# Exploring nanobody substitutions against anti-RNA polymerase sigma 70 factor

The target was the anti-RNA polymerase sigma 70 factor from Gammaproteobacteria.

Target sequence: MASTSPSATAQWQRIETLVQAWLDERQQLIVLLCTLQGVRGLSSREPQQKQLQQFCELLMDYISAGYFEVYRELVNEARHFHRENPALTHHILRQLDSSTDEALAFNADFENPGTCAELKAQLPQRISLLMQTLEERFALEDQLILSIHQQEPPLRQAMH

Starting nanobody, numbered sequentially along the chain: QWQLVESGGGLVQAGGSLRLSCTASGFTVSDYIMAWYRQTAGNEREWVAFITRGDAIMYAKSVKGRFTISRDNAKNTVYLQMNSLKPEDTAVYYCATISFDFEDFGGIHWGQGTPVTVSS

Folding the sequences together gives this model.
């Protein structure tokens, strides 16, 4: 048994656990977003406002975990296992910028919209636009994951 | 060659204010996501605020409404204005940038930290 194989497998499993927990957050984000699409603009009922607040909190958690945990660990994994493709990685990560800005703008408007009738009237269109934006983001993130993080643990490090 | 230098920390009474500064060299702050983190003894660093390349801003729930992040591109500096400080805000505050260049190991670049103590 190669002494470097358990270390590489353990690191891969830590990153796999991190990625899977993050993708579970993504799934919950999608569920909440779909629930919000069913809202017919009923004002101020607590469950609808609470659902919107919950969505915005999860959205910010998802975005921040991407930058501060997942993308960093994926890039480090690529370097560690000599799977670097800096042109592709840089391209993908730069492409996230617009969806980050749109998600933050959505959160700024809707985490606590108060009594602003214009924001409440905009909500169905803003949810539809955000869904399109997030679908593009998720595709880019999936491309990054697939290009760096294989679906199986790496082979033993005997070729180290 | 990238450096982040924090300043402005110190001792302040609860309810007071401090302004932290983070001056960058070796890169342009407007080209990257810039963030403030803090760390209390025995805990992991937690993000506090960040500002995107497009000037979109996010705050942690515990500081929203009290802290303001800003960027002065002419001075290549990021600020954290901390108002209405509480003893719970006592921490070492770190400026950070997120770079995804492989030369930087796709990492968060940290400053040295500036300690802030809020006395009750």
């Amino acid at each position: 048994m190669a002494s470097t194989s358990p270390s590489a497998t353990a690191q891969w499993q830590r990153i796999e656990t991190l990625v899977q927990a993050w993708l579970d957050e993504r799934q919950q984000l999608i569920v909440l977003l779909c629930t919000l699409q069913g809202v017919r603009g009923l004002s101020s009922r607590e469950p609808q406002q609470k659902q919107l607040q919950q969505f915005c909190e999860l959205l910010m958690d998802y975005i921040s975990a991407g930058y501060f945990e997942v993308y960093r660990e994926l890039v480090n994994e690529a370097r560690h296992f000599h799977r670097e493709n800096p042109a592709l990685t840089h391209h993908i990560l730069r492409q996230l910028d617009s969806s980050t800005d749109e998600a933050l703008a959505f959160n700024a408007d809707f985490e606590n919209p108060g009594t602003c009738a214009e924001l409440k009237a905009q909500l169905p269109q803003r949810i539809s636009l955000l869904m399109q934006t997030l679908e593009e983001r998720f595709a880019l993130e999936d491309q990054l994951i697939l290009s760096i993080h294989q679906q199986e643990p790496p082979l033993r490090q005997a070729m180290h | 060659q990238w450096q982040l230098v924090e300043s402005g920390g110190g001792l302040v009474q609860a309810g007071g204010s401090l302004r932290l500064s983070c001056t960058a060299s070796g890169f342009t702050v407007s080209d990257y996501i810039m963030a403030w983190y803090r760390q209390t003894a025995g805990n992991e660093r937690e993000w506090v605020a960040f500002i995107t390349r497009g000037d979109a801003i996010m705050y942690a729930k515990s500081v929203k409404g009290r802290f303001t992040i800003s960027r002065d591109n002419a001075k290549n500096t990021v600020y954290l204005q901390m108002n209405s400080l509480k003893p719970e805000d006592t921490a070492v505050y770190y400026c950070a940038t997120i770079s995804f260049d492989f030369e930087d190991f796709g990492g968060i670049h940290w400053g040295q930290g500036t300690p802030v103590t809020v006395s009750s």

All structures and binding effects described here were computed predictions, not measurements.

## R53G and E103R

The first candidate changed two binder residues: Arg53 in CDR2, which formed a salt bridge with target Asp97 close to the like-charged Arg94, and Glu103 in CDR3, which grazed target Arg79. The predicted effect was a far looser hold on the target.

The binder could not be placed reliably, leaving no contacts to interpret. Losing the salt bridge may have contributed, but the substitutions were not separated. Neither was kept.

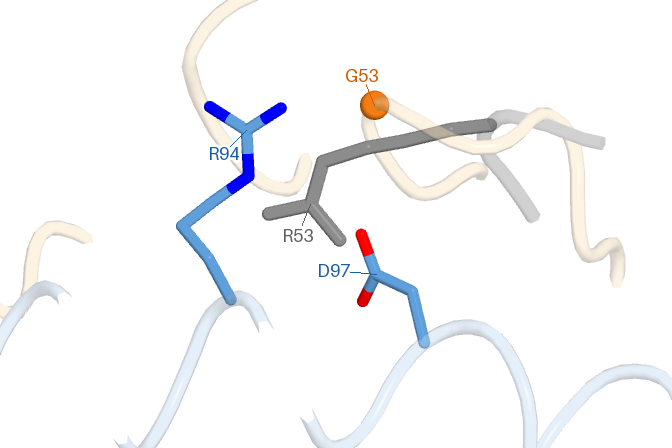
R53G near target Arg94 and Asp97, with the old side chain gray, the new one orange and target residues blue. Only one of the repeated predictions is pictured each time, with dashes for its possible hydrogen bonds; only those that persist from model to model count as bonds in the text.

## I33L

Binder Ile33, in CDR1, rested against target Tyr67. After I33L, predicted binding remained comparable.

Leucine met the same tyrosine, suggesting that either hydrophobic isomer could serve in this background. The parent sequence stayed as it was.

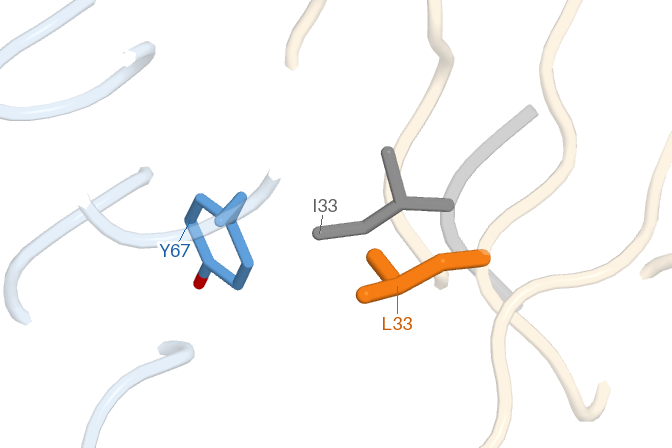
I33L beside target Tyr67.

## F50V and G106Y

Binder Phe50 in CDR2 lay against target Phe68, while Gly106 in CDR3 skimmed target Arg72, Val75 and Asn76. With F50V and G106Y, the modelled hold loosened.

Val50 still reached Phe68. Tyr106 contacted target Val75, Arg79 and Pro86, with a backbone hydrogen bond to Arg79. Valine may have covered Phe68 less well, or tyrosine may have constrained the loop. The pair was dropped.

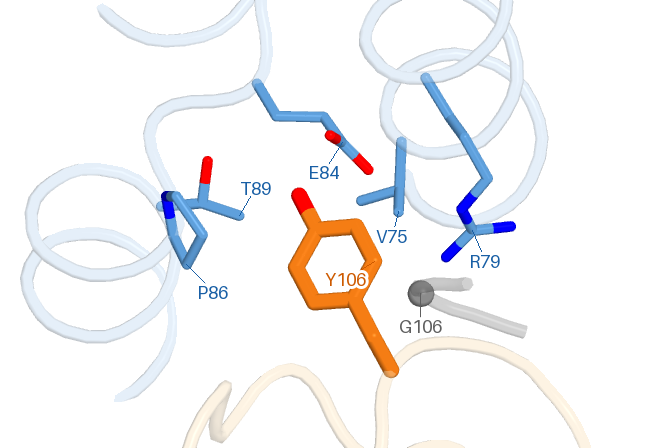
G106Y with target Val75, Arg79, Glu84, Pro86 and Thr89, the old binder overlaid on the new pose.

## R53Y

This candidate replaced binder Arg53, the salt-bridge partner of target Asp97, with tyrosine. Relative to the parent sequence, R53Y weakened the predicted association.

The ring lay against target Arg94 and Asp97, but the salt bridge was gone, as was the hydrogen bond from binder Thr52 to target Asp101. Those polar interactions probably mattered more than relieving repulsion from Arg94. Arginine stayed.

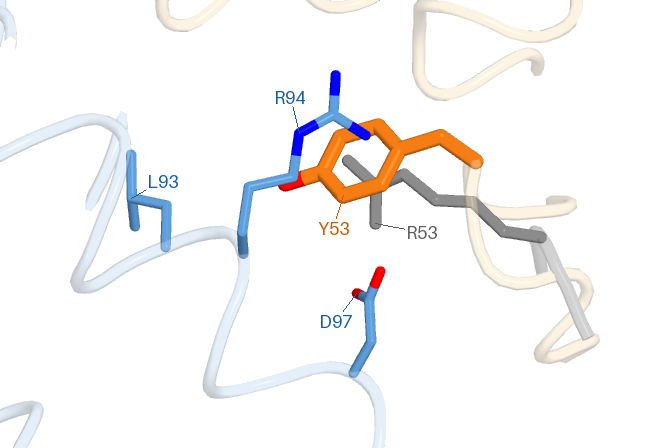
R53Y beside target Leu93, Arg94 and Asp97.

## M58W

Binder Met58, in CDR2, nestled against target Met60 and Leu104. Versus the parent sequence, M58W was predicted to bind worse.

Tryptophan kept those partners and extended to target Asn107 and Glu111, so the contacts alone did not explain the decline. Perhaps flexible methionine, which was retained, fitted this surface better than a rigid ring.

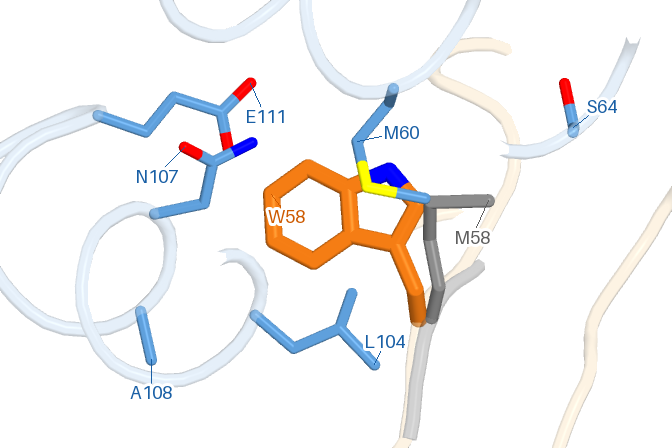
M58W among target Met60, Ser64, Leu104, Asn107, Ala108 and Glu111.

## T52K

In CDR2, binder Thr52 made a hydrogen bond to target Asp101. In the model, T52K appeared to impair binding.

Lysine nevertheless formed salt bridges with target Asp97 and Asp101 and touched Thr100. The cost of desolvating and immobilizing a long, charged side chain may have outweighed those attractions. The parent sequence kept threonine.

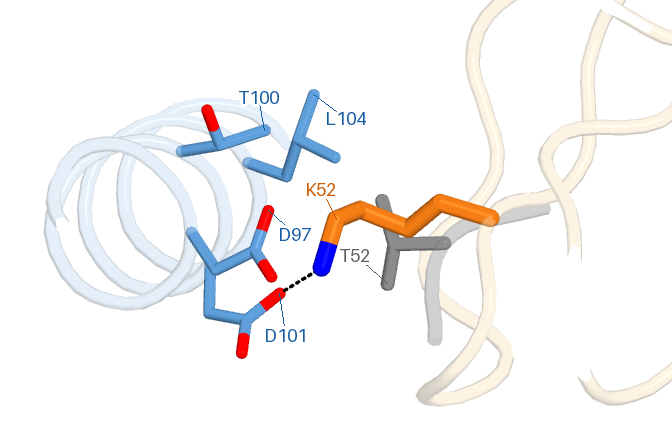
T52K with target Asp97, Thr100, Asp101 and Leu104.

## A56G

This substitution removed the methyl group of binder Ala56, a CDR2 residue in contact with target Leu104. The predicted effect was a tighter hold.

Gly56 only brushed target Asp101 and Leu104, but binder Lys61, in the framework, gained a salt bridge with target Asp61. A smaller, more flexible residue may have let the binder settle differently. A56G entered the parent sequence.

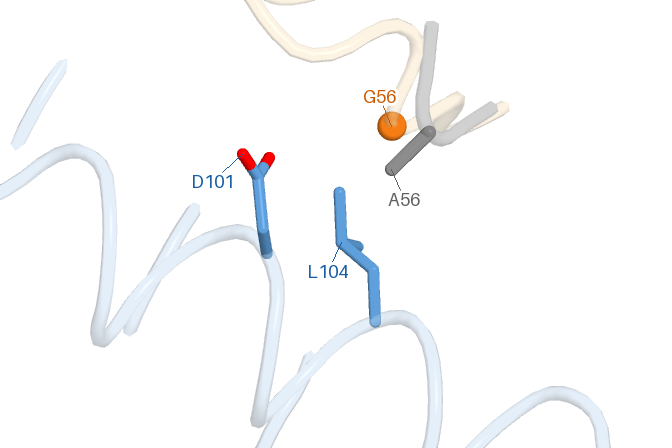
A56G near target Asp101 and Leu104.

## I33L in the Gly56 background

Binder Ile33, still against target Tyr67, was again replaced by leucine. Computed binding improved after this substitution.

Leu33 kept the Tyr67 contact, and binder Phe102 in CDR3 gained one with target Arg79. Since I33L had made little difference earlier, its benefit seemed to depend on Gly56, perhaps through a shift in how the binder sat. It was carried forward.

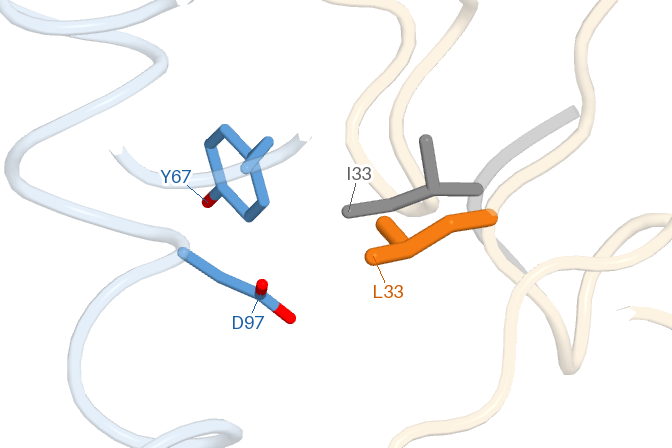
I33L with target Tyr67 and Asp97.

## D101E and G107P

Both substitutions fell in CDR3. The binder's own Asp101 touched and hydrogen-bonded to target His90, whereas Gly107 had no consistent partner. With D101E and G107P, the predicted hold loosened sharply.

Neither new residue made a lasting contact. Binder Phe100 lost target Tyr71, and binder Phe102 lost target Val75 and Ala78, although other binder residues picked up contacts with Phe68 and Val75. The longer acid, the rigid proline or both may have reshaped the loop. Both were discarded.

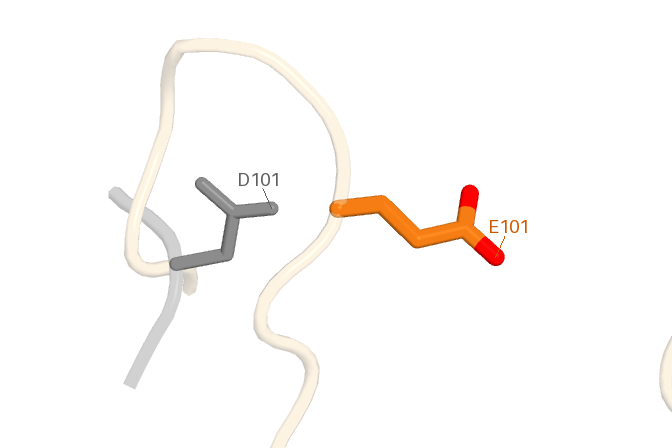
D101E, with the old binder overlaid on the new pose and no target residue near enough to draw.

## I98L and G106D

Also in CDR3, binder Ile98 leaned on target Phe68, and Gly106 lightly touched target Asn76 and Arg79. Relative to the parent sequence, I98L with G106D strengthened the modelled association.

Leu98 stayed on Phe68, while Asp106 met target Arg72 and hydrogen-bonded to Asn76. Binder Phe102 no longer packed against Arg79. An acid plausibly suited this arginine-rich stretch, but neither substitution could be credited alone. Both joined the parent sequence.

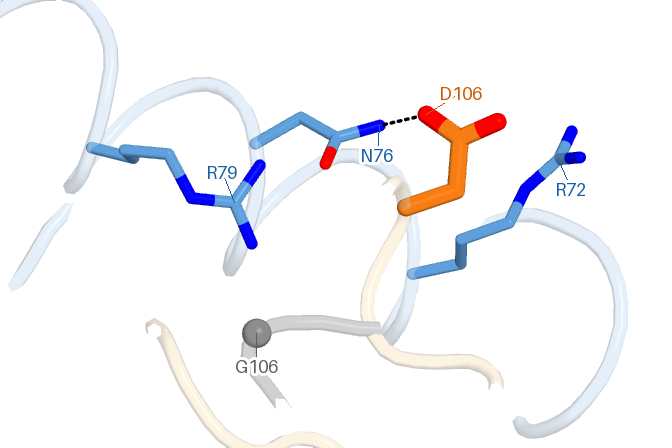
G106D with target Arg72, Asn76 and Arg79, the old binder overlaid on the new pose.

## L98W

The binder's newly adopted Leu98, against target Phe68, was changed to tryptophan. Versus the parent sequence, this candidate was expected to bind far worse.

Trp98 reached target Tyr67 as well as Phe68, but binder Phe100 lost its contacts with target Tyr67, Tyr71 and Arg72. The bulky ring probably displaced this neighbor, and leucine was retained.

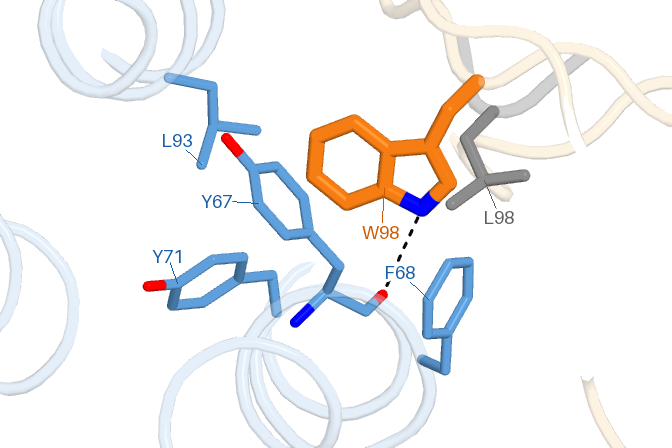
L98W among target Tyr67, Phe68, Tyr71 and Leu93.

## L98H

Histidine was next to replace binder Leu98 opposite target Phe68. L98H appeared to impair predicted binding.

His98 also touched target Tyr67 and Phe68, while binder Phe50 and Phe100 both lost Tyr67. A new salt bridge from binder Asp106 to target Arg72 did not compensate. Like tryptophan, this ring seemed to disturb its neighbors' packing, and its polarity may have added a cost. It was not kept.

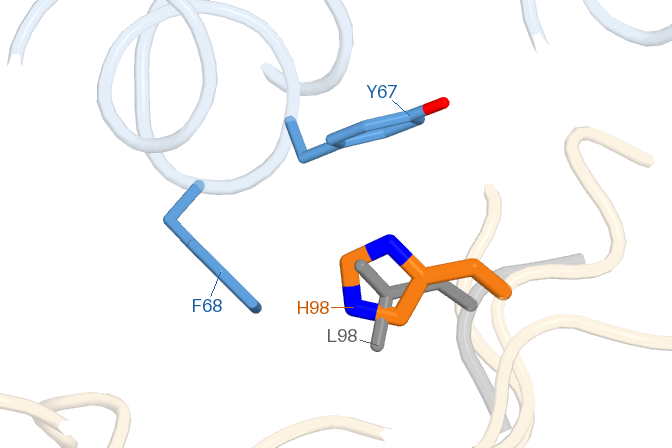
L98H beside target Tyr67 and Phe68.

## R53E

This substitution reversed the charge of binder Arg53, which lay along target Arg94 and Asp97 and formed a salt bridge with the latter. The computed effect was a much looser hold.

Glu53 put a negative charge near Asp97, and binder Phe100 lost target Tyr71 and Arg72. Attraction had likely become repulsion, consistent with the setbacks whenever Arg53 was replaced. The parent sequence was unchanged.

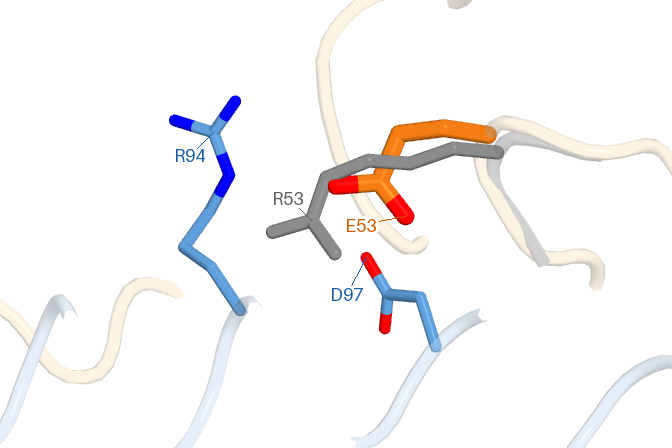
R53E near target Arg94 and Asp97.

## S99Y

Binder Ser99, in CDR3, had no persistent contact with the target. After S99Y, modelled binding remained comparable.

Tyr99 settled among target Tyr67, Tyr71, Arg72 and Leu93, hydrogen-bonding to the backbone of Tyr67 and Arg72. Binder Phe105 also gained target Arg79, Glu84 and Pro86. However, binder Phe100 gave up Tyr67, Tyr71 and Arg72, so one aromatic residue had apparently taken over another's job. Serine stayed.

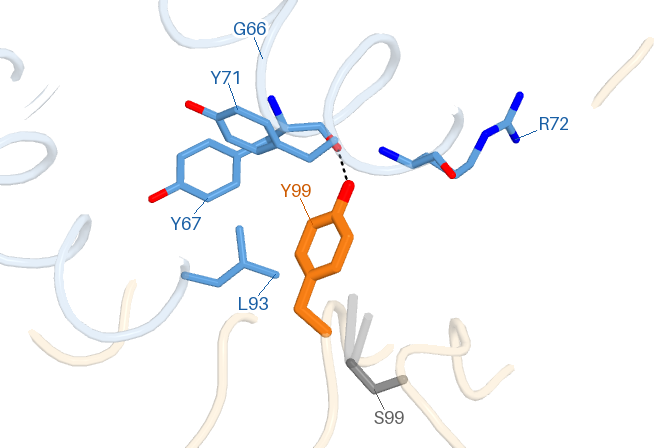
S99Y with target Gly66, Tyr67, Tyr71, Arg72 and Leu93.

## G107E

In the current parent sequence, CDR3 residue Gly107 just grazed target Asn76 and Arg79. With G107E, the predicted hold was essentially unchanged.

Glu107 found no stable partner, which may be why its charge brought no benefit. Binder Glu103 gained target His90, while binder Phe100 and Phe102 lost target Val75, and Phe102 also lost Ala78. The substitution was not adopted.

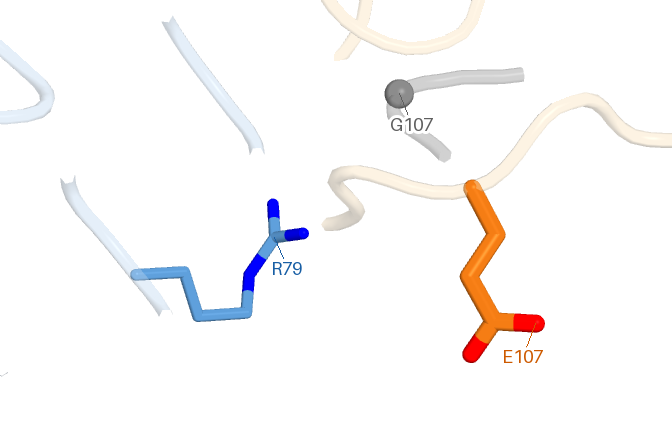
G107E with target Arg79.

## F100V

Binder Phe100, in CDR3, sat among target Tyr67, Tyr71, Arg72, Val75 and Leu93. In the prediction, F100V appeared to impair binding severely.

Val100 made only glancing contact with target Tyr67, His90, Leu93 and Arg94, although binder Phe105 picked up target Val75. Valine was probably too short to fill the space the ring had occupied. Phenylalanine remained.

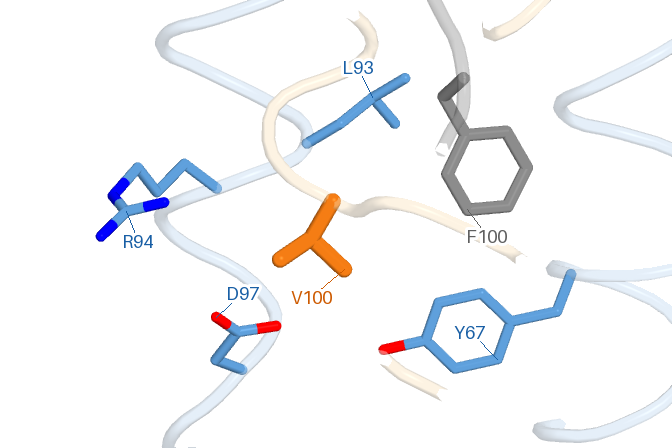
F100V with target Tyr67, Leu93, Arg94 and Asp97, the old binder overlaid on the new pose.

## The design with I33L, A56G, I98L and G106D

The best design carried these four substitutions. It was predicted to bind far better than the starting nanobody, and its interface was modelled with confidence.

Final sequence: QWQLVESGGGLVQAGGSLRLSCTASGFTVSDYLMAWYRQTAGNEREWVAFITRGDGIMYAKSVKGRFTISRDNAKNTVYLQMNSLKPEDTAVYYCATLSFDFEDFDGIHWGQGTPVTVSS

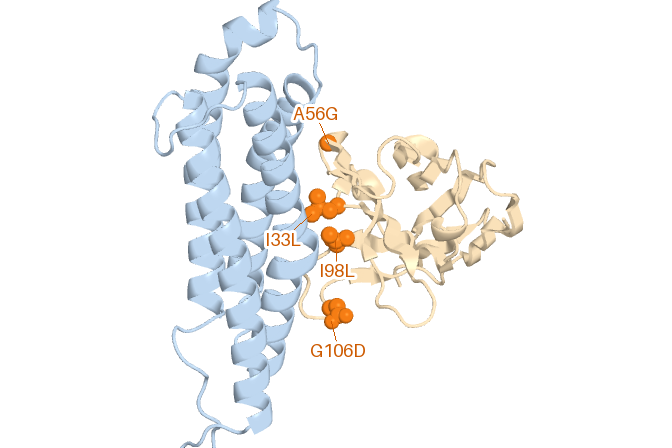
The whole final complex, with the target pale blue, the binder pale orange and side chains that differ from the start as orange spheres.

## What this target wanted from a binder

The predictions favored well-fitted hydrophobic packing around target Tyr67 and Phe68, supplied by binder Leu33, Tyr37, Trp47, Phe50, Leu98 and Phe100. They preferred an aromatic ring to valine at position 100, but leucine to either ring tried at 98. Binder Phe102 extended the packing toward target Val75, Ala78 and Pro86.

In CDR2, the models favored positive Arg53 opposite target Asp97, a short hydrogen-bonding Thr52 opposite target Asp101, glycine at 56 and flexible methionine at 58. Binder Lys61 and Lys64 paired with target Asp61 and Glu111, respectively. Binder Asp106 seemed to suit target Arg72 and Asn76, although it was only introduced alongside Leu98.

The predictions argued against removing the positive charge at binder position 53, shrinking Phe100, adding bulk at 52, 58 or 98, or making the paired substitutions F50V with G106Y and D101E with G107P. Extra contacts alone were a poor guide to predicted binding, especially when they came at the expense of Phe100.